# Side-chain swaps in an antibody Fv against a PadR-like regulator

The target was a PadR-like family transcriptional regulator from Bacillota.

Target sequence: MANSSQLLKGILEGCILKIISRKETYGYELYNSLKLTGFEDLPEGTLYPLLIRLEKNGLLSSVSRNSPFGPKRKYYSLTKLGEEELLEFCASWSKISESVNKVLED

Starting Fv, with the heavy chain (HC) and light chain (LC) each numbered sequentially: VH: QLQLQESGPGLVKPSETLTLTCTVSGGSISSGFPKWVWIRQPPGKGLEWIGHIFGGRLTNYNPSLKSRVTVSVDTSKNQFSLKLNSVAATDTALYYCARLRRSFGGLAFDIWGQGTLVTVSS VL: QSALTQPASVSGSPGQSITISCTGTSSVVFDDPSVSWYQQHPGKAPELMIYKASTRPSGVSDRFSGSKSGNTASLTISGLQAEDEADYYCSSVTRSAEVVFGGGTKLTVL

Here is the predicted structure of the unmutated complex.
């Protein structure tokens, strides 16, 4: 496969929003969740730039809290704008994936 | 081309409910997942966002109006509506419906209705 | 109480360039989605002039350009003409998914 990280570029942001929509999540927990669902080759350093961008663009908010497993951690949750973006992603993905699968069947 | 047209009363008495309807023509209200938006402009003043609906279920409203406003969609009539309860003279304005659409990287109001003037007066 | 601030008015002579600023509070998202600009002539609905801070839709004159830096967006009109006399509004969104408009800028062509 020529460039799997490029193919994932827009999809990972939507997946991040979905996982965080289920519960407040910190970065390493998110990374593990993505790997367990099938993103096995995801480099550990890939997520933090995405989280920073999503927060800067107003789709995520964060708080720092004590963690039972170490020092303070930054926990992320969706903003209301993030909820809207997730809905748009899910609808767009449904349409795009249907079309791609159709082309690939041929 | 897709067009928007506001309809409703031009005159409403204080304390009554204002109901406006926006009819979408030249396309389906369900297509493309835009936000359907109500905006108003009091005479001589700026544009004020009232509220919107997205995906048929996600609503968001201006906090100053939230207790009095409802936006809804009727897909069978290809329309969306504004309901504003307990109107006062300060609700006198030109009311627009508009489409807020994401294009790649940008969010914009690309289609506006003509606007309908609503006067709140005894 | 807009989260976007514009000057109330600007003026210029025909042929000049003018710039209208739009400055947002920290609650306003400027990068994605970004700022859009609208022109409104008297008695008419607003019309989209710029979106994504600097992109012109089809049919808008290249005399109109947009830029942004930090939390300030700018609309520049070059070669000013009498028909450019109108009200101009910037718009974006907040983290609460609220749509915000600037207070509007009246452009007078002298």
């Amino acid at each position: 496969m020529a460039n799997s990280s490029q193919l994932l570029k827009g999809i990972l942001e939507g997946c991040i929003l979905k996982i965080i929509s289920r519960k407040e999540t910190y970065g390493y927990e998110l990374y593990n969740s993505l790997k367990l669902t099938g993103f096995e080759d995801l480099p550990e350093g890939t997520l933090y730039p995405l989280l920073i961008r999503l927060e800067k663009n107003g789709l995520l908010s964060s708080v720092s809290r004590n963690s039972p497993f170490g020092p303070k951690r930054k926990y992320y949750s969706l903003t209301k704008l993030g909820e809207e973006e997730l809905l748009e992603f899910c609808a767009s993905w449904s349409k795009i994936s249907e079309s791609v699968n159709k082309v690939l069947e041929d | 081309q897709l067009q928007l047209q506001e309809s409703g009363p031009g005159l409403v008495k204080p304390s009554e409910t204002l109901t406006l309807t926006c009819t979408v023509s030249g396309g389906s209200i369900s297509s493309g997942f835009p936000k359907w938006v109500w905006i108003r402009q009091p005479p001589g003043k700026g544009l004020e966002w009232i509220g919107h609906i997205f995906g048929g279920r996600l609503t968001n409203y201006n906090p100053s109006l939230k207790s009095r406003v409802t936006v809804s969609v009727d897909t069978s009539k290809n329309q969306f509506s504004l309901k504003l309860n307990s109107v006062a003279a300060t609700d006198t304005a030109l009311y627009y419906c508009a489409r807020l659409r994401r294009s790649f990287g940008g969010l914009a109001f690309d289609i506006w209705g003509q606007g309908t003037l609503v006067t709140v007066s005894s | 109480q807009s989260a976007l601030t514009q000057p109330a008015s600007v003026s210029g002579s025909p042929g000049q360039s003018i710039t209208i600023s739009c400055t947002g509070t920290s609650s306003v998202v400027f990068d994605d989605p970004s700022v859009s600009w609208y022109q409104q002539h008297p008695g008419k609905a607003p019309e989209l002039m710029i979106y994504k801070a600097s992109t012109r839709p089809s049919g808008v004159s290249d005399r109109f350009s947009g830029s942004k830096s930090g939390n300030t967006a700018s609309l520049t009109i070059s070669g000013l003409q009498a028909e450019d006399e109108a009200d101009y509004y910037c718009s974006s969104v907040t983290r609460s998914a609220e749509v915000v408009f600037g207070g509007g800028t009246k452009l007078t062509v002298l």

All structures and binding outcomes described here were computed rather than measured.

## Step 1: F to K at HC position 33

HC F33, in the first heavy-chain binding loop, rested against target A91 and was swapped for lysine. In predicted binding, the advantage went to the starting design, which remained the current lead.

The variant could not be placed reliably on the target. The methyl group of an alanine probably suited a nonpolar neighbour better than a charged one.

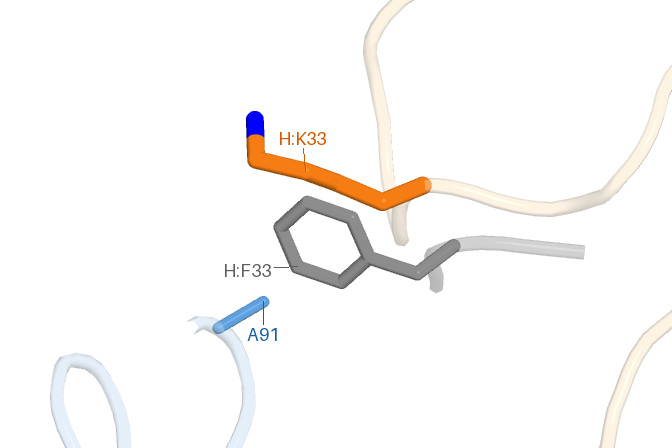
F to K at HC position 33 near target A91, with the old side chain in gray, the new one in orange and the target residue in blue. Throughout, dashed lines are the polar contacts of just the one model drawn; only those that persist from model to model count as bonds in the text.

## Step 2: T to Y at LC position 94 and A to N at LC position 97

In the third light-chain loop, LC T94 grazed target L81, while LC A97 sat against target K80 and L81. Placed together in the current lead, the swaps shifted predicted binding unfavorably and were dropped.

No dependable bound structure emerged. Both swaps added bulk and may have crowded the interface, but this step could not separate their effects.

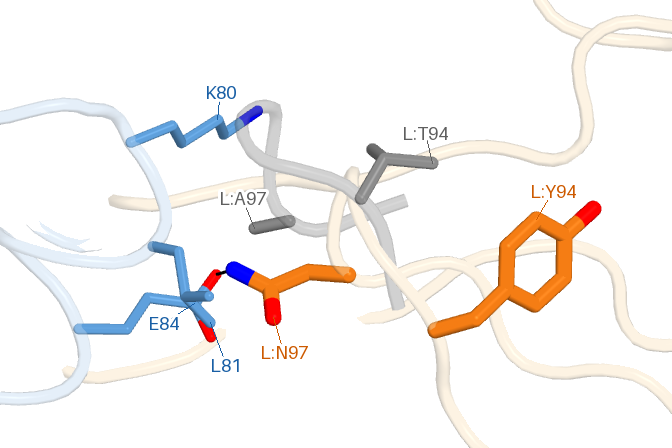
T to Y at LC position 94 and A to N at LC position 97, with target K80, L81 and E84.

## Step 3: R to L at HC position 102 and S to R at LC position 96

HC R102, in the third heavy-chain loop, formed salt bridges with target E85 and E88, and LC S96 brushed target K80. With both swaps, computed binding came out weaker than for the current lead, and neither was kept.

The modelled complex was uncertain. Either losing a positive charge near two glutamates or adding one near a lysine could have been costly.

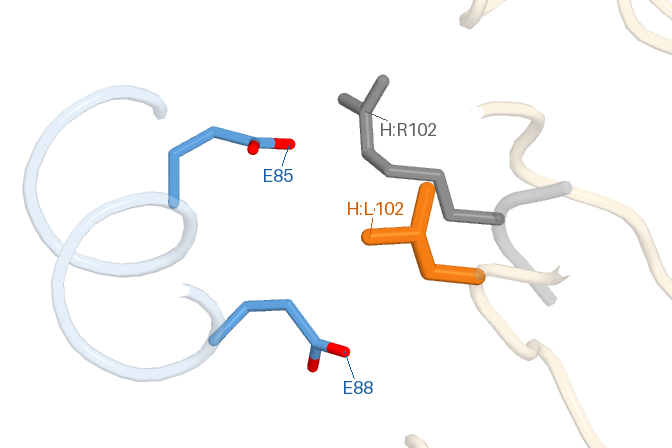
R to L at HC position 102, with target E85 and E88.

## Step 4: R to L at HC position 102

This swap replaced only HC R102, the partner of target E85 and E88. Assessed against the current lead, the variant's predicted binding was judged worse, and it was set aside.

Its contacts were again unresolved, but the HC swap was enough to do harm alone, probably because leucine could not form salt bridges.

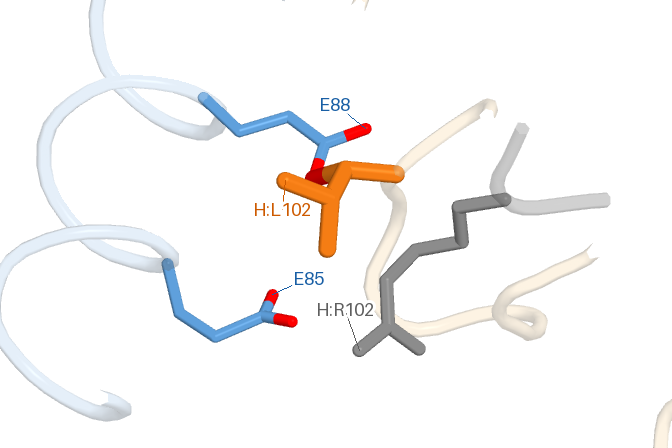
The single swap of R to L at HC position 102, with target E85 and E88.

## Step 5: S to Y at LC position 34

LC S34, in the first light-chain loop, had no consistent contact with the target. The tyrosine variant was predicted to engage the target far more strongly than the current lead did, and took its place.

LC Y34 lay against target L81 and E85 and hydrogen-bonded to E85. Nearby, LC V29 also gained contact with target L81. Tyrosine apparently spanned a gap that serine could not, offering a ring to the leucine and a hydroxyl to the glutamate.

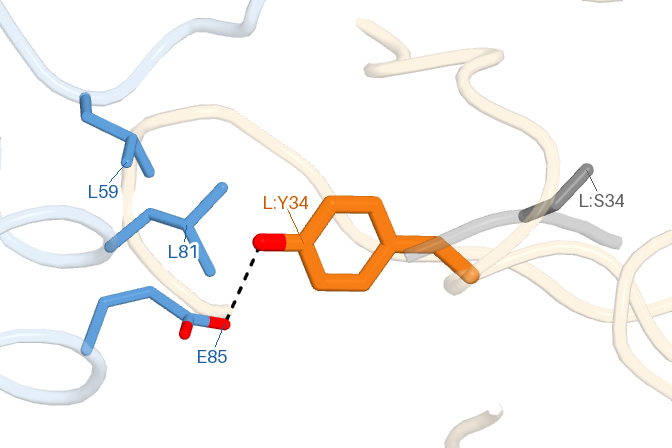
S to Y at LC position 34, with target L59, L81 and E85 and the old binder laid onto the new pose.

## Step 6: N to Q at HC position 60

HC N60, in the second heavy-chain loop, leaned on target K80. Between the glutamine variant and the current lead, predicted binding was a tie, so asparagine stayed.

HC Q60 only skimmed target K80 and E84, and LC A97 lost its packing against target L81. The longer amide seemed to be tolerated without finding a useful partner.

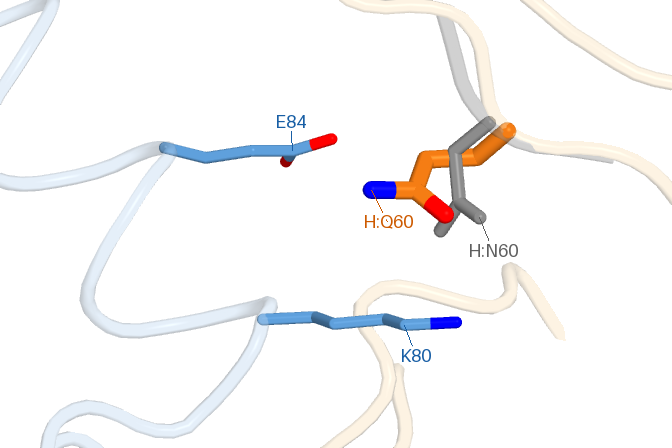
N to Q at HC position 60, with target K80 and E84.

## Step 7: A to N at LC position 97

LC A97 now nestled against target K80, L81 and E84. Asparagine, introduced there alone, shifted the current lead's predicted binding very unfavorably and was rejected.

Modelling gave no trustworthy arrangement of the complex. Alanine probably fitted so closely against the target helix that a larger, polar group could not be accommodated.

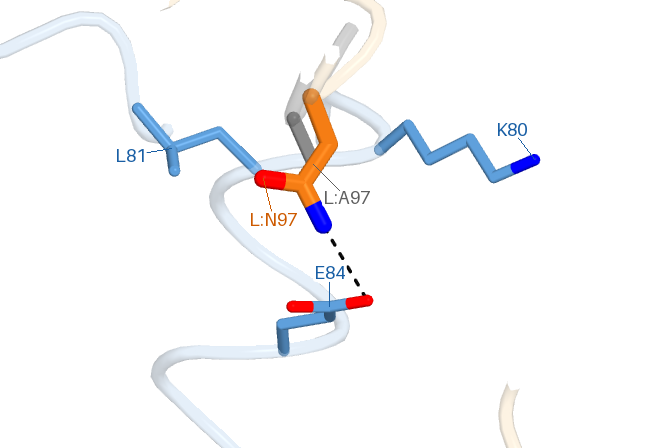
A to N at LC position 97, with target K80, L81 and E84.

## Step 8: R to L at HC position 102, alongside LC Y34

HC R102 still paired with target E85 and E88 in the current lead. With leucine in its place, computed binding came out far weaker, and arginine was retained.

The variant had no well-defined placement. The hydrogen bond from LC Y34 to target E85 was apparently no substitute for a positive charge facing this acidic patch.

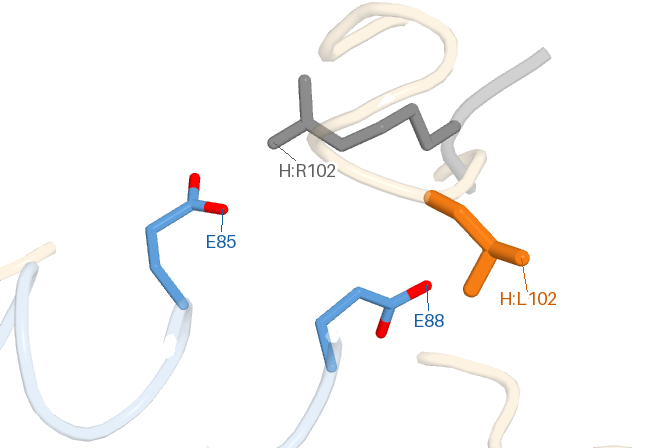
R to L at HC position 102, beside target E85 and E88.

## Step 9: R to K at HC position 102

Lysine was next put in place of HC R102, which bridged target E85 and E88. Against the current lead, the variant's predicted binding was judged equivalent, so the lead stood.

HC K102 kept the salt bridge to target E85 and lay against E88 without bridging to it. Set beside the leucine results, this suggested that positive charge mattered more than arginine's particular shape.

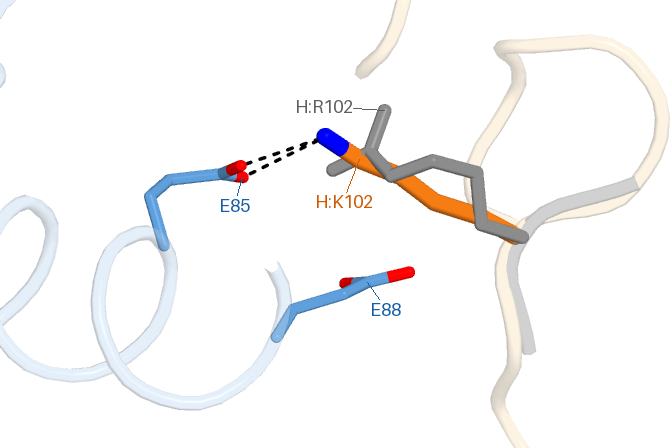
R to K at HC position 102, with target E85 and E88.

## Step 10: Y to G at LC position 34

LC Y34 contacted target L81 and E85, with a hydrogen bond to the latter. In the predictions, the glycine variant engaged the target less strongly than the current lead did, and tyrosine stayed.

LC G34 made no lasting contact, and LC V29 lost its hold on target L81. A salt bridge appeared between LC D31 and target K56, but it apparently could not make up for the missing ring and hydroxyl.

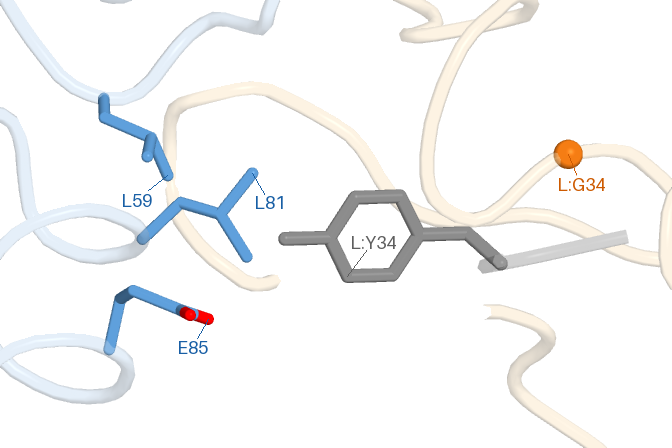
Y to G at LC position 34, with target L59, L81 and E85.

## Step 11: F to W at HC position 54

HC F54, in the second heavy-chain loop, lay across target L87 and E88. When tryptophan was compared with it, the advantage in predicted binding remained with the current lead.

HC W54 contacted target E84 and L87, but HC H52 lost its hydrogen bond to E84, and HC L58 lost its packing against both target residues. The larger ring probably made room for itself at its neighbours' expense.

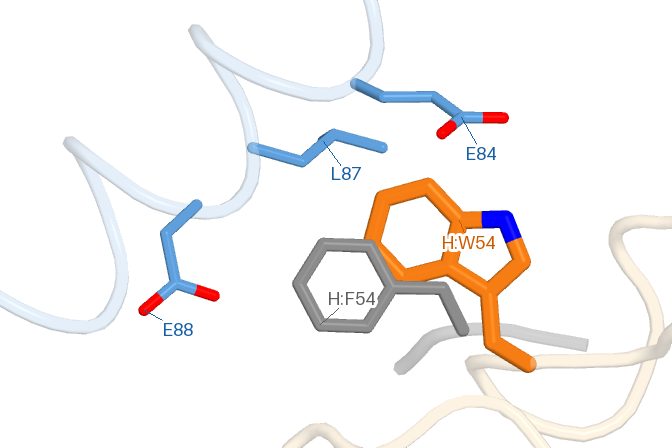
F to W at HC position 54, with target E84, L87 and E88.

## Step 12: F to L at HC position 33

HC F33 rested on target A91. Leucine, placed there in the current lead, left predicted binding about where it was and was not adopted.

HC L33 reached both target L87 and A91, while HC F54 lost contact with target E88. Given the earlier lysine result, this position seemed to need a nonpolar side chain, though not necessarily an aromatic one.

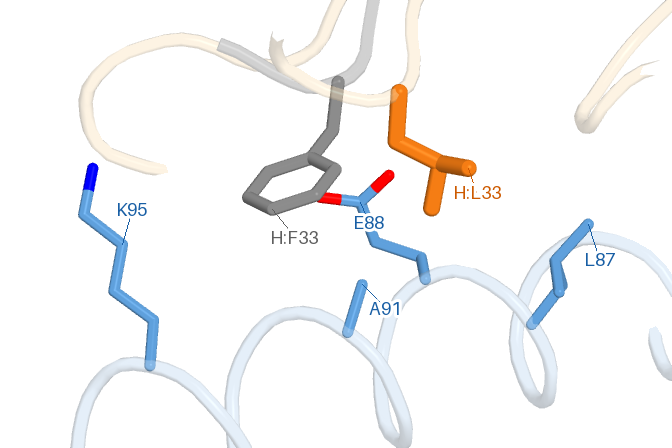
F to L at HC position 33, with target L87, E88, A91 and K95.

## Step 13: A to Y at LC position 97

LC A97, close against target K80, L81 and E84, was swapped for tyrosine. Computed binding came out far weaker than for the current lead, which kept its alanine.

As with asparagine, no reliable complex was obtained. That both an amide and an aromatic ring fared badly pointed to lack of space as the likely cause.

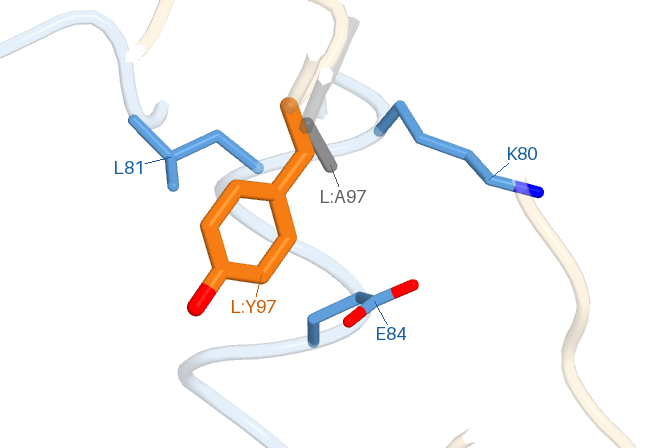
A to Y at LC position 97, with target K80, L81 and E84.

## Step 14: F to Y at HC position 54 and R to W at HC position 102

HC F54 touched target L87 and E88, and HC R102 was paired with target E85 and E88. The double variant's predicted binding was judged far worse than the current lead's, and both swaps were discarded.

HC Y54 met target E84 and L87 and hydrogen-bonded to E88. HC W102 lay against target E85 and E88 without salt bridges. Lost charge was a plausible cause, in keeping with the leucine variants at HC position 102, but neither swap was tested alone.

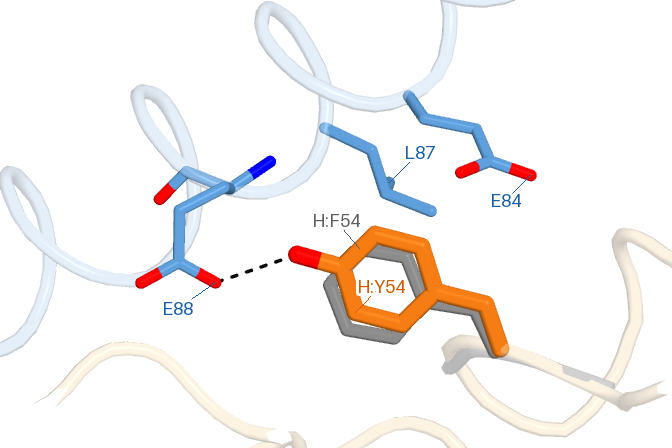
F to Y at HC position 54, with target E84, L87 and E88.

## Step 15: S to G at LC position 96

LC S96 made only glancing contact with target K80 and L81. The glycine variant was predicted to engage the target about as strongly as the current lead did, so serine remained.

LC G96 made the same faint contacts, suggesting that the serine hydroxyl contributed little.

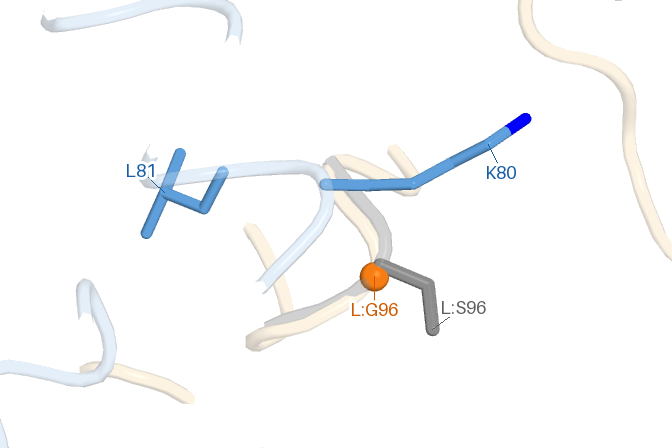
S to G at LC position 96, with target K80 and L81.

## Step 16: S to I at LC position 96

The same serine, at the fringe of target K80 and L81, was swapped for isoleucine. The advantage in computed binding went to the current lead, which was kept.

LC I96 still only grazed those residues, and HC F33 gained contact with target E88, so the contacts did not explain the loss. A bulky, branched side chain may have suited the loop's shape less well than serine or glycine.

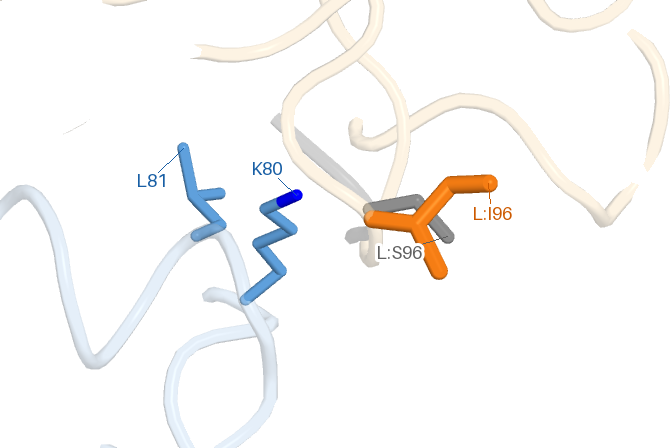
S to I at LC position 96, with target K80 and L81.

## Step 17: F to L at HC position 54

Leucine replaced HC F54, whose ring covered target L87 and E88. The swap shifted predicted binding favorably, and the variant became the current lead.

HC L54 kept both contacts and added target E84, while HC F33 gained contact with target E88. A smaller, more flexible nonpolar side chain probably followed the helix surface better than the rigid rings of phenylalanine or tryptophan.

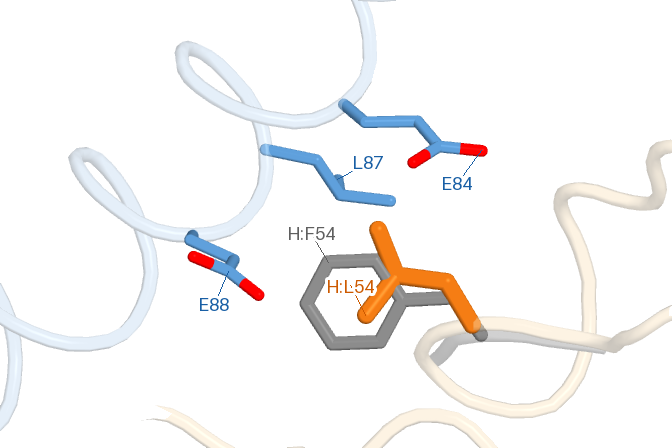
F to L at HC position 54, with target E84, L87 and E88.

## Step 18: L to T at HC position 58 and D to S at LC position 31

HC L58 lay against target E84 and L87, and LC D31 just reached target N57. With both swaps, computed binding came out stronger than for the current lead, and both were kept.

HC T58 retained contact with target L87 alone, and LC S31 hydrogen-bonded to target N57. Two backbone-mediated hydrogen bonds disappeared, between HC T59 and target K80 and between LC R95 and target E55. The new bond or the reduced bulk at HC position 58 may have outweighed those losses, but neither swap could be credited separately.

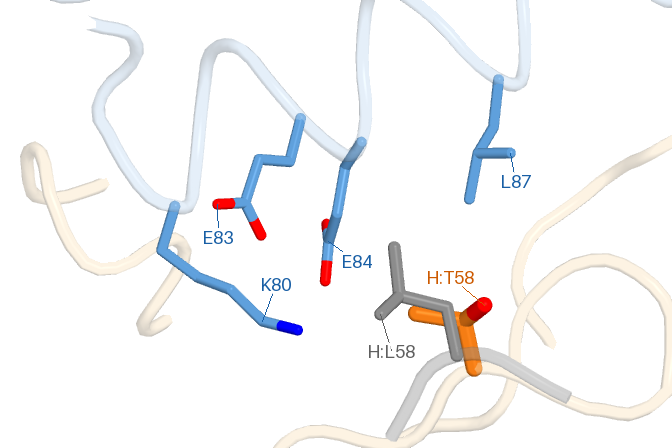
L to T at HC position 58, with target K80, E83, E84 and L87.

## The final design

The best design overall: VH: QLQLQESGPGLVKPSETLTLTCTVSGGSISSGFPKWVWIRQPPGKGLEWIGHILGGRTTNYNPSLKSRVTVSVDTSKNQFSLKLNSVAATDTALYYCARLRRSFGGLAFDIWGQGTLVTVSS VL: QSALTQPASVSGSPGQSITISCTGTSSVVFSDPYVSWYQQHPGKAPELMIYKASTRPSGVSDRFSGSKSGNTASLTISGLQAEDEADYYCSSVTRSAEVVFGGGTKLTVL

It carried four swaps: S to Y at LC position 34, F to L at HC position 54, L to T at HC position 58 and D to S at LC position 31. Its predicted binding was far better than the starting design's, and its interface was modelled with confidence.

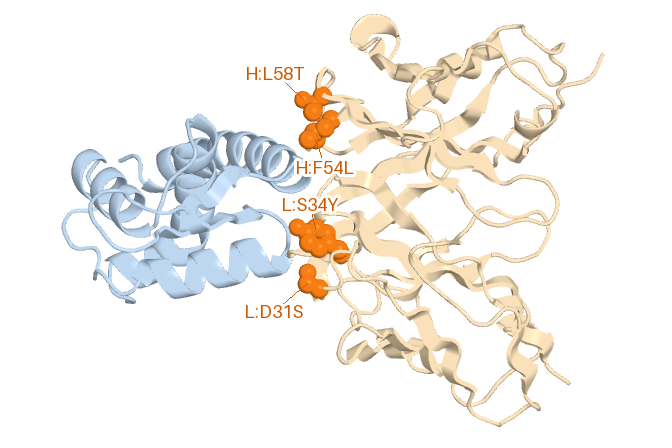
The whole final complex, with the target in pale blue, the binder in pale orange and the side chains that differ from the start as orange spheres.

## What the predictions favored

The predictions favored positive charges and hydrogen-bond donors opposite the target's helical glutamates. In the final model, HC R102 formed salt bridges with target E85 and E88, and lysine had served about equally well when tried. HC K35 paired with target E84 and E88, and HC H52 hydrogen-bonded to E84, though neither was varied.

Around target L87 and A91, they favored nonpolar side chains of moderate size: phenylalanine or leucine at HC position 33, and leucine at HC position 54. Threonine at HC position 58 and serine at LC position 31 were supported only as a pair.

Near target K80 and L81, they favored tyrosine at LC position 34, long enough to reach L81 and bond to E85, together with small residues in the third loop: alanine at LC position 97 and serine or glycine at LC position 96. That loop also met the target through the unvaried LC V93 and the backbone hydrogen bonds of LC R95.

The changes to avoid, by these predictions, were removing the charge at HC position 102, putting lysine at HC position 33 or tryptophan at HC position 54, stripping the ring from LC position 34, and adding bulk at LC position 96 or, especially, 97.